User: What surface does this minibinder cover on its target, an F-box domain-containing protein from Agaricales?

Target: MESSWHLPDEIIKEILTPALQVPDEIFSDTGSVSPFATYDESTSALLVVCKSWLRVSTPLLYNVVVLRSKAQAQALARSLCGNKLLGTFIKKLRLEGSFGPSIEKIVNLAPNITDLCLTLNIWSSDSVSGIRRAFPKMNPRRLVICDSNQRHSDNNPGRELCDALLLWIRTWNQESLIGGLAHRAES

Starting binder: MEEEFREALEIGEKYLSKPDAEHVVRILWSYAKENVGDEEIGEFLKEQLAEFIRVYLFIKRLRRYGLSL

Folding the sequences together gives this model.
């Protein structure tokens, strides 16, 4: 089943990059409805993938990480612990919730994060300790804040997250700040 | 213009937008013109496009259900 032709890695990468790329406007979307909320039905059929195509695709797959559930965060943390190279590919991290202690583990294993997108729209029952502990371990150049409900000061976890973020923003070498806290951060 | 190019494009368009399918097939075509004999270009395009489609569908599934390998 392997092809008799071996494409150079740069040709494979040129083909895969636009197909697998997450457009920046999608990554940095601050709207109340996540652009990543849509699910398609997928086959459960096992796909046989050529090793060279899989190898070249792996950095592209991990380049932009979007977490939408605690289960996703736990699964990623396990994968990064099992293969530490994977975390080095992560450049952009979008957190659509607080997701517990797995966030700290992920950030520990992802030293190259340059872009952070996170939401302040969290529930009063949420715990933000994991994401708060992750802040001192990162230095993003771009920060995107989704604050669609603008009521984070109405509950303790939202207030704690906002306060921690404002504190750690001052230590980061960010070049861009987009979204909800931009006015306060500039002051 | 070439029948092999058009056939590959039709296959790619089942999975991708027209511009994205053209992008993939054109890169494969350009490589094939310099590296693959004229009699083998059709087979090359079909084989390499199939490899791309398998990776594309696999990754699309991973992104929708999480990055757990």

Expert: A largely hydrophobic stretch, running from the target's Trp5 and Leu7 across Ile15 and Trp53 to Leu61 and Tyr62. The binder covers it with its second and third helices and its tail. All structures and binding outcomes here are computed predictions, not laboratory measurements.

User: Each step modifies the incumbent, the best design so far, and is compared with it. What does F44V do? Binder Phe44, in helix 3, rests against the target's Trp5 and Leu7.

Expert: Predicted affinity falls sharply, and the binder has no reliable placement. Valine is probably too short to fill the ring's space.

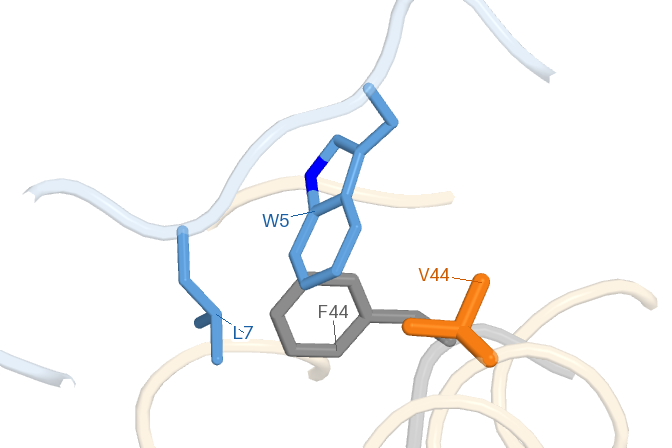
F44V near target Trp5 and Leu7, with the old side chain gray, the new one orange and target residues blue. Dashes in these pictures mark polar contacts in a single prediction; a bond that most other predictions lack is treated as absent in the text.

User: And Y65N? Binder Tyr65 ends helix 3 and touches target Ser42.

Expert: The modelled interaction gets stronger, and this becomes the incumbent. Asn65's backbone hydrogen-bonds to target Gln72. The smaller residue may let the helix end settle there.

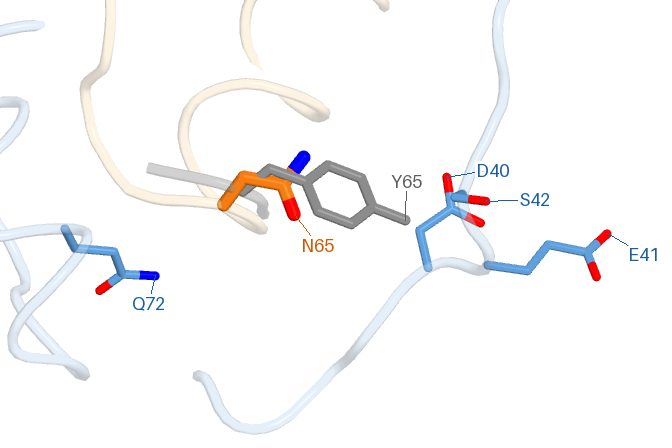
Y65N with target Asp40, Glu41, Ser42 and Gln72.

User: What about L57P? Binder Leu57, within helix 3, grazes target Leu47.

Expert: It is predicted to diminish binding. Proline makes no lasting contact, the binder shifts, and its Phe52 and Tyr56 leave target Ala19. Lacking a backbone NH, proline likely distorts the helix.

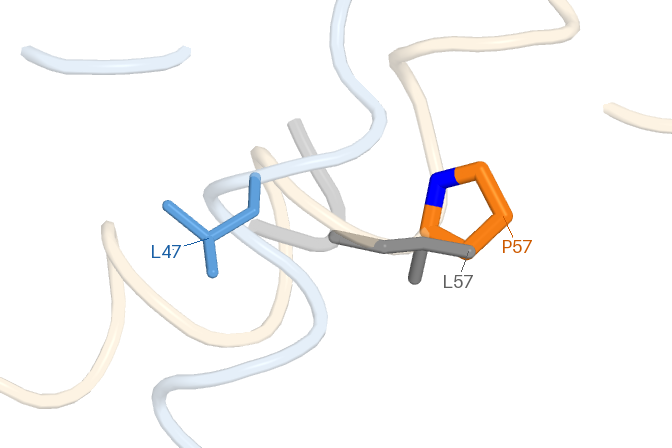
L57P beside target Leu47.

User: How does L69R fare? The binder's terminal Leu69 lies against target Tyr62.

Expert: Predicted affinity falls. Arginine only brushes target Ser79, so the tail apparently loses a useful hydrophobic contact.

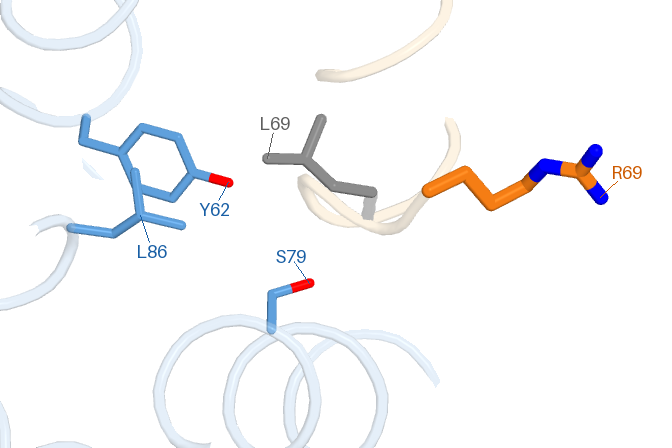
L69R with target Tyr62, Ser79 and Leu86.

User: And G66Y? Gly66, in the binder's tail, hardly touches target Gln72.

Expert: The modelled interaction gets weaker. Yet tyrosine reaches the target's Val65, Leu67 and Leu76 and hydrogen-bonds to its Val66 backbone. Those gains don't explain the result; perhaps the tail needs glycine's flexibility.

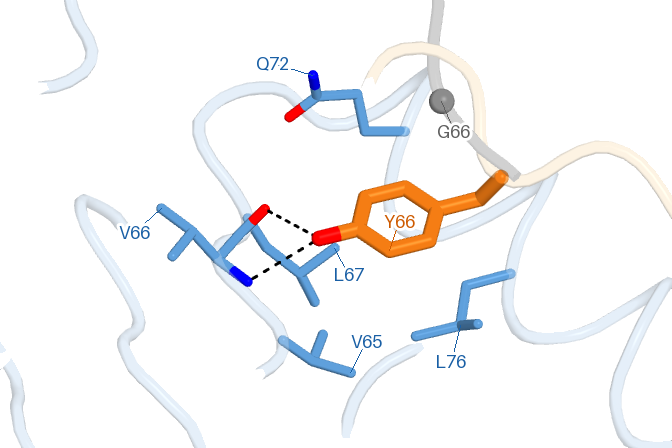
G66Y with target Val65, Val66, Leu67, Gln72 and Leu76, the old binder overlaid on the new pose.

User: What happens with F58R? Binder Phe58, in helix 3, meets target Val49 and Leu54.

Expert: Predicted affinity is about unchanged, so the incumbent stays. Arginine loses Leu54 but keeps Val49, its long carbon stem plausibly standing in for the ring.

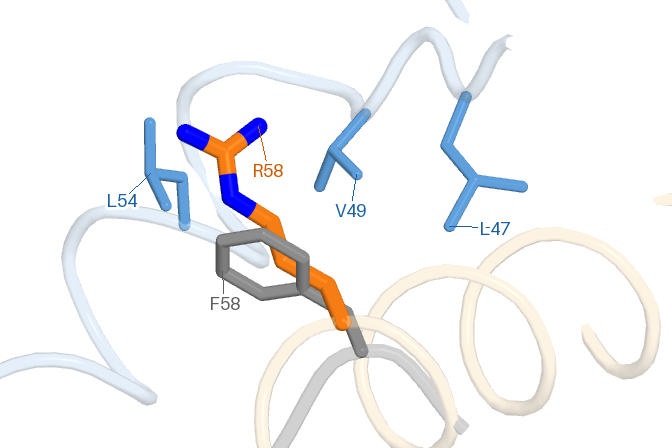
F58R with target Leu47, Val49 and Leu54.

User: What about G66V, at the binder glycine skimming target Gln72?

Expert: Predicted affinity drops steeply. Valine just grazes target Gln72, Ala75 and Leu76, and binder Tyr56 loses target Ala19. Branching beside the backbone may restrict the tail even more than tyrosine does.

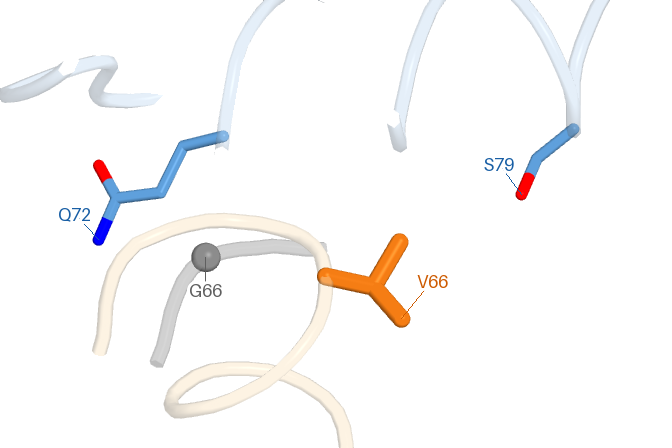
G66V near target Gln72 and Ser79.

User: And F58A, removing the binder ring that touches target Val49 and Leu54?

Expert: This replacement is predicted to diminish binding. Alanine touches target Leu46 instead, and seems too short to cover the original patch.

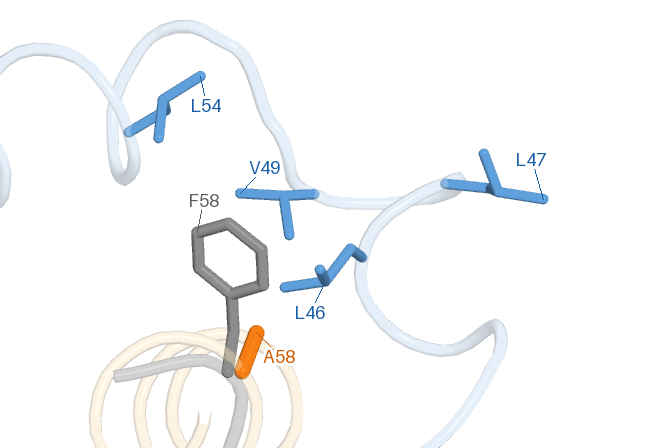
F58A with target Leu46, Leu47, Val49 and Leu54.

User: Then F58Y, adding a hydroxyl to that same ring?

Expert: The modelled interaction holds roughly level, and Phe58 stays. Tyrosine keeps target Val49 and Leu54, its hydroxyl bringing no evident advantage.

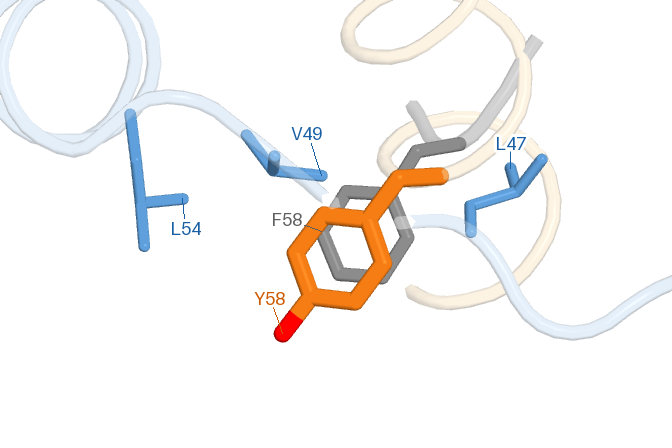
F58Y with target Leu47, Val49 and Leu54.

User: What does L67A do? The binder's tail residue Leu67 nestles against target Leu61, Tyr62 and Val65.

Expert: The modelled interaction gets much weaker, with no dependable bound arrangement. This suggests the position is a hydrophobic anchor that a methyl group cannot supply.

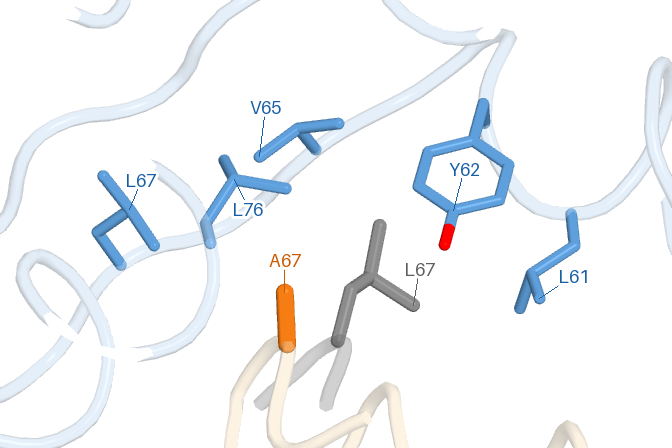
L67A with target Leu61, Tyr62, Val65, Leu67 and Leu76.

User: And F44L, at the binder ring against target Trp5 and Leu7?

Expert: Predicted affinity falls, though less than with valine. Leucine retains Trp5 but loses Leu7, consistent with this site needing a broad side chain.

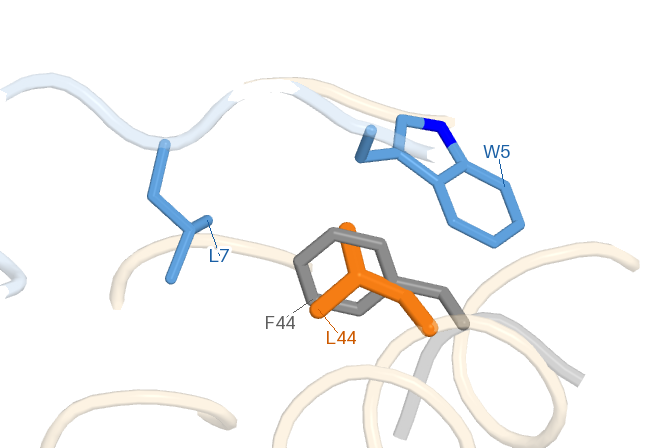
F44L beside target Trp5 and Leu7.

User: How about L67K, at the binder leucine contacting target Leu61, Tyr62 and Val65?

Expert: It is predicted to diminish binding. Lysine keeps those partners, and its backbone hydrogen-bonds to target Tyr62 and Ser79, but placing a charge in such greasy surroundings is probably costly.

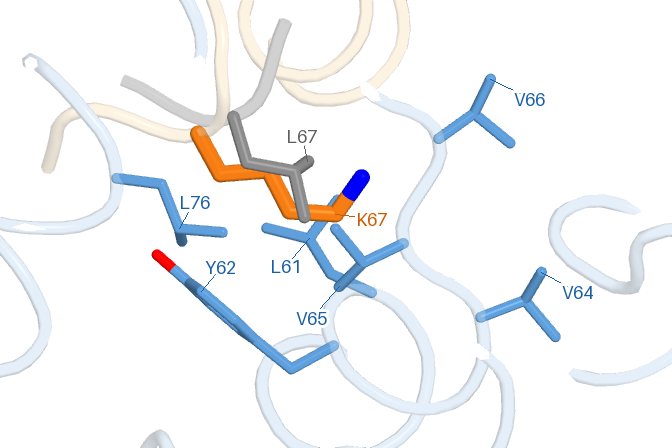
L67K with target Leu61, Tyr62, Val64, Val65, Val66 and Leu76.

User: And L67Y, at the same binder leucine?

Expert: Predicted affinity rises substantially, giving a new incumbent. Tyrosine keeps leucine's partners, extends to the target's Leu67 and Leu76, and hydrogen-bonds to the target's Val66 backbone, while its own backbone bonds to target Tyr62. The ring likely fills the site better, with the hydroxyl finding a polar partner.

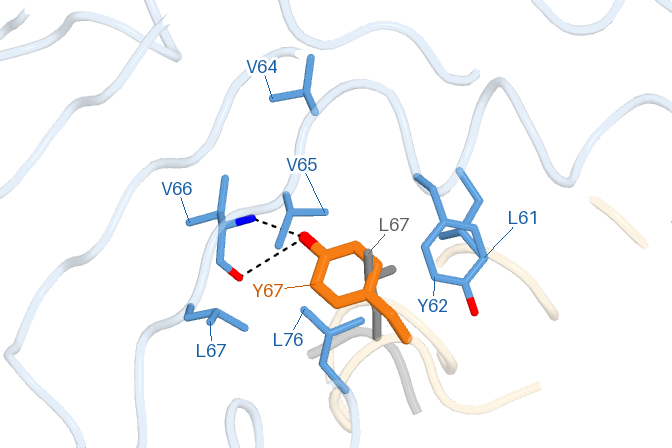
L67Y with target Leu61, Tyr62, Val64, Val65, Val66, Leu67 and Leu76.

User: What about L62V? Binder Leu62, in helix 3, now touches target Leu61.

Expert: It is predicted to boost binding and is carried forward. Valine keeps that contact. Binder Arg61 gains a hydrogen bond to target Ala45's backbone, binder Arg64 a salt bridge with target Asp40, and binder Leu69 a contact with target Leu61, although binder Tyr56 loses target Leu20. A smaller side chain may let its neighbors seat better.

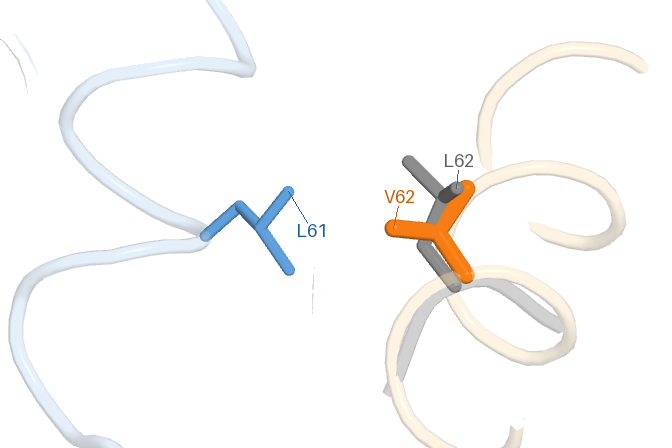
L62V beside target Leu61.

User: And Q48E? Binder Gln48, in helix 3, leans on target Leu7.

Expert: The modelled interaction gets far weaker. Glutamate keeps Leu7, adds target Trp5 and hydrogen-bonds to target Ser3, so its contacts don't account for the loss. One possibility is that a partly buried charge, near the binder's other glutamates, is unfavorable.

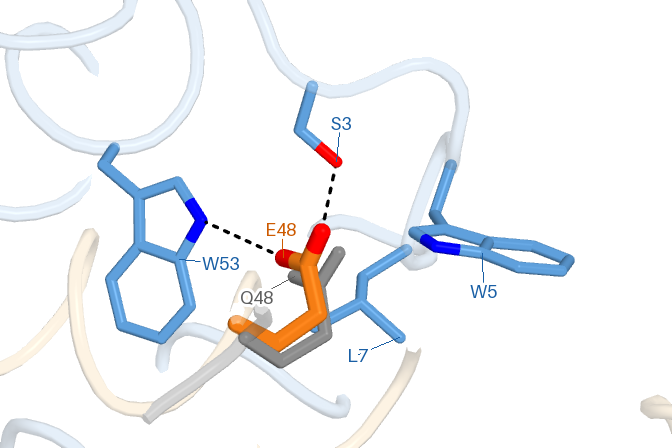
Q48E with target Ser3, Trp5, Leu7 and Trp53.

User: What does Y31P do? Binder Tyr31, in helix 2, covers target Leu7, Pro8 and Ile11.

Expert: Predicted affinity falls a long way. Proline retains only Leu7, and probably disrupts the helix as well.

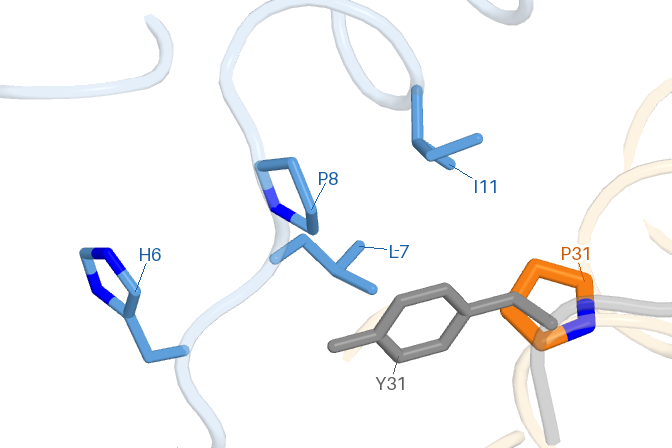
Y31P with target His6, Leu7, Pro8 and Ile11.

User: And R61G? Binder Arg61, in helix 3, hydrogen-bonds to target Ala45's backbone.

Expert: The modelled interaction weakens. Glycine loses that bond and scarcely reaches target Thr43. It may also loosen the helix.

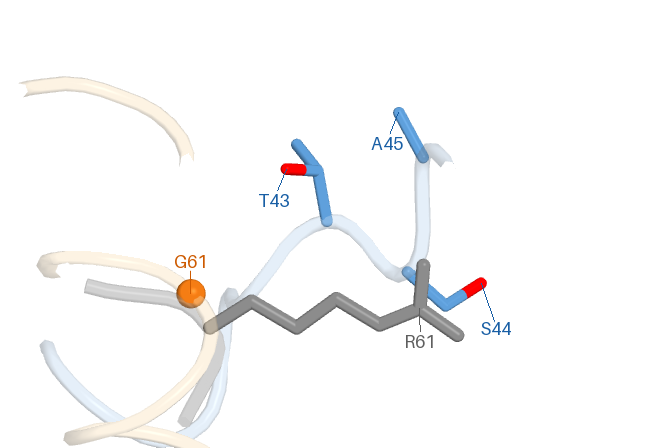
R61G near target Thr43, Ser44 and Ala45.

User: How does Y31R fare, at the binder ring over target Leu7, Pro8 and Ile11?

Expert: Predicted affinity falls, less severely than with proline. Arginine keeps Leu7 and Ile11 but misses Pro8, and the salt bridge to target Asp40 disappears. A flat ring seems to suit this nonpolar patch better.

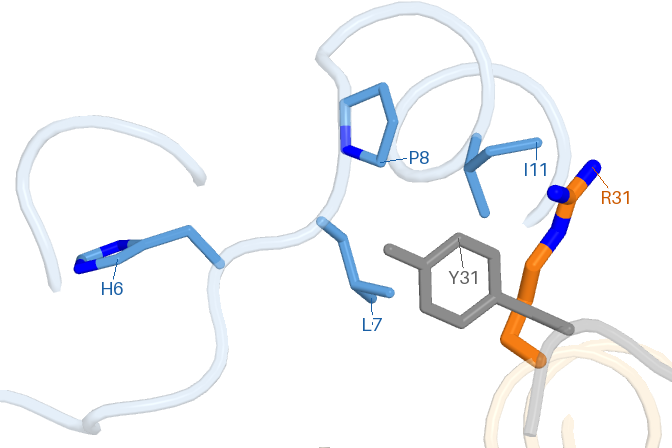
Y31R with target His6, Leu7, Pro8 and Ile11.

User: Which design comes out best overall?

Expert: The one carrying Y65N, L62V and L67Y. Its predicted binding is far stronger than the starting design's, and its interface is modelled with confidence.

Final binder: MEEEFREALEIGEKYLSKPDAEHVVRILWSYAKENVGDEEIGEFLKEQLAEFIRVYLFIKRVRRNGYSL

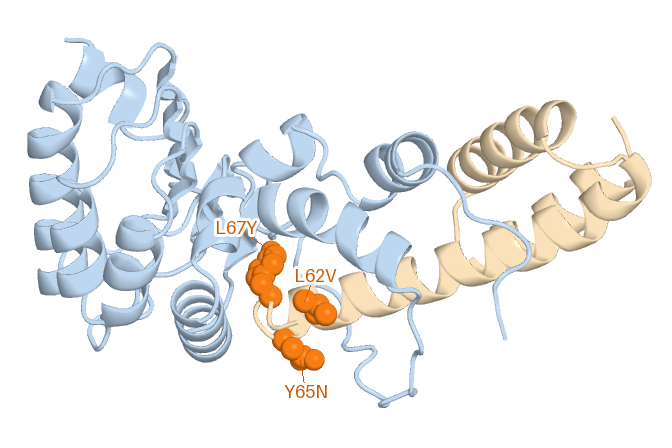
The whole final complex, with the target pale blue, the binder pale orange and side chains that differ from the start as orange spheres.

User: So what does this target want from a binder?

Expert: The predictions favor aromatic rings at both ends of the interface: binder Tyr31 and Phe44 over the target's Trp5-to-Ile11 stretch, and binder Tyr67 among target Leu61, Tyr62, Val65 and Leu76, bonding to the backbone of target Val66. Between them, binder Phe52 and Ile59 sit on hydrophobic surface, though neither is varied here.

Binder position 58 needs enough length to reach target Val49, and phenylalanine, tyrosine or arginine all serve. Around the binder's tail, the predictions prefer Arg61 for its hydrogen bond, compact Val62 and Asn65, flexible Gly66 and hydrophobic Leu69.

They disfavor shrinking the anchors, putting proline within the helices, enlarging Gly66, and introducing charge at binder positions 31, 48, 67 or 69, even where the new residue makes additional contacts.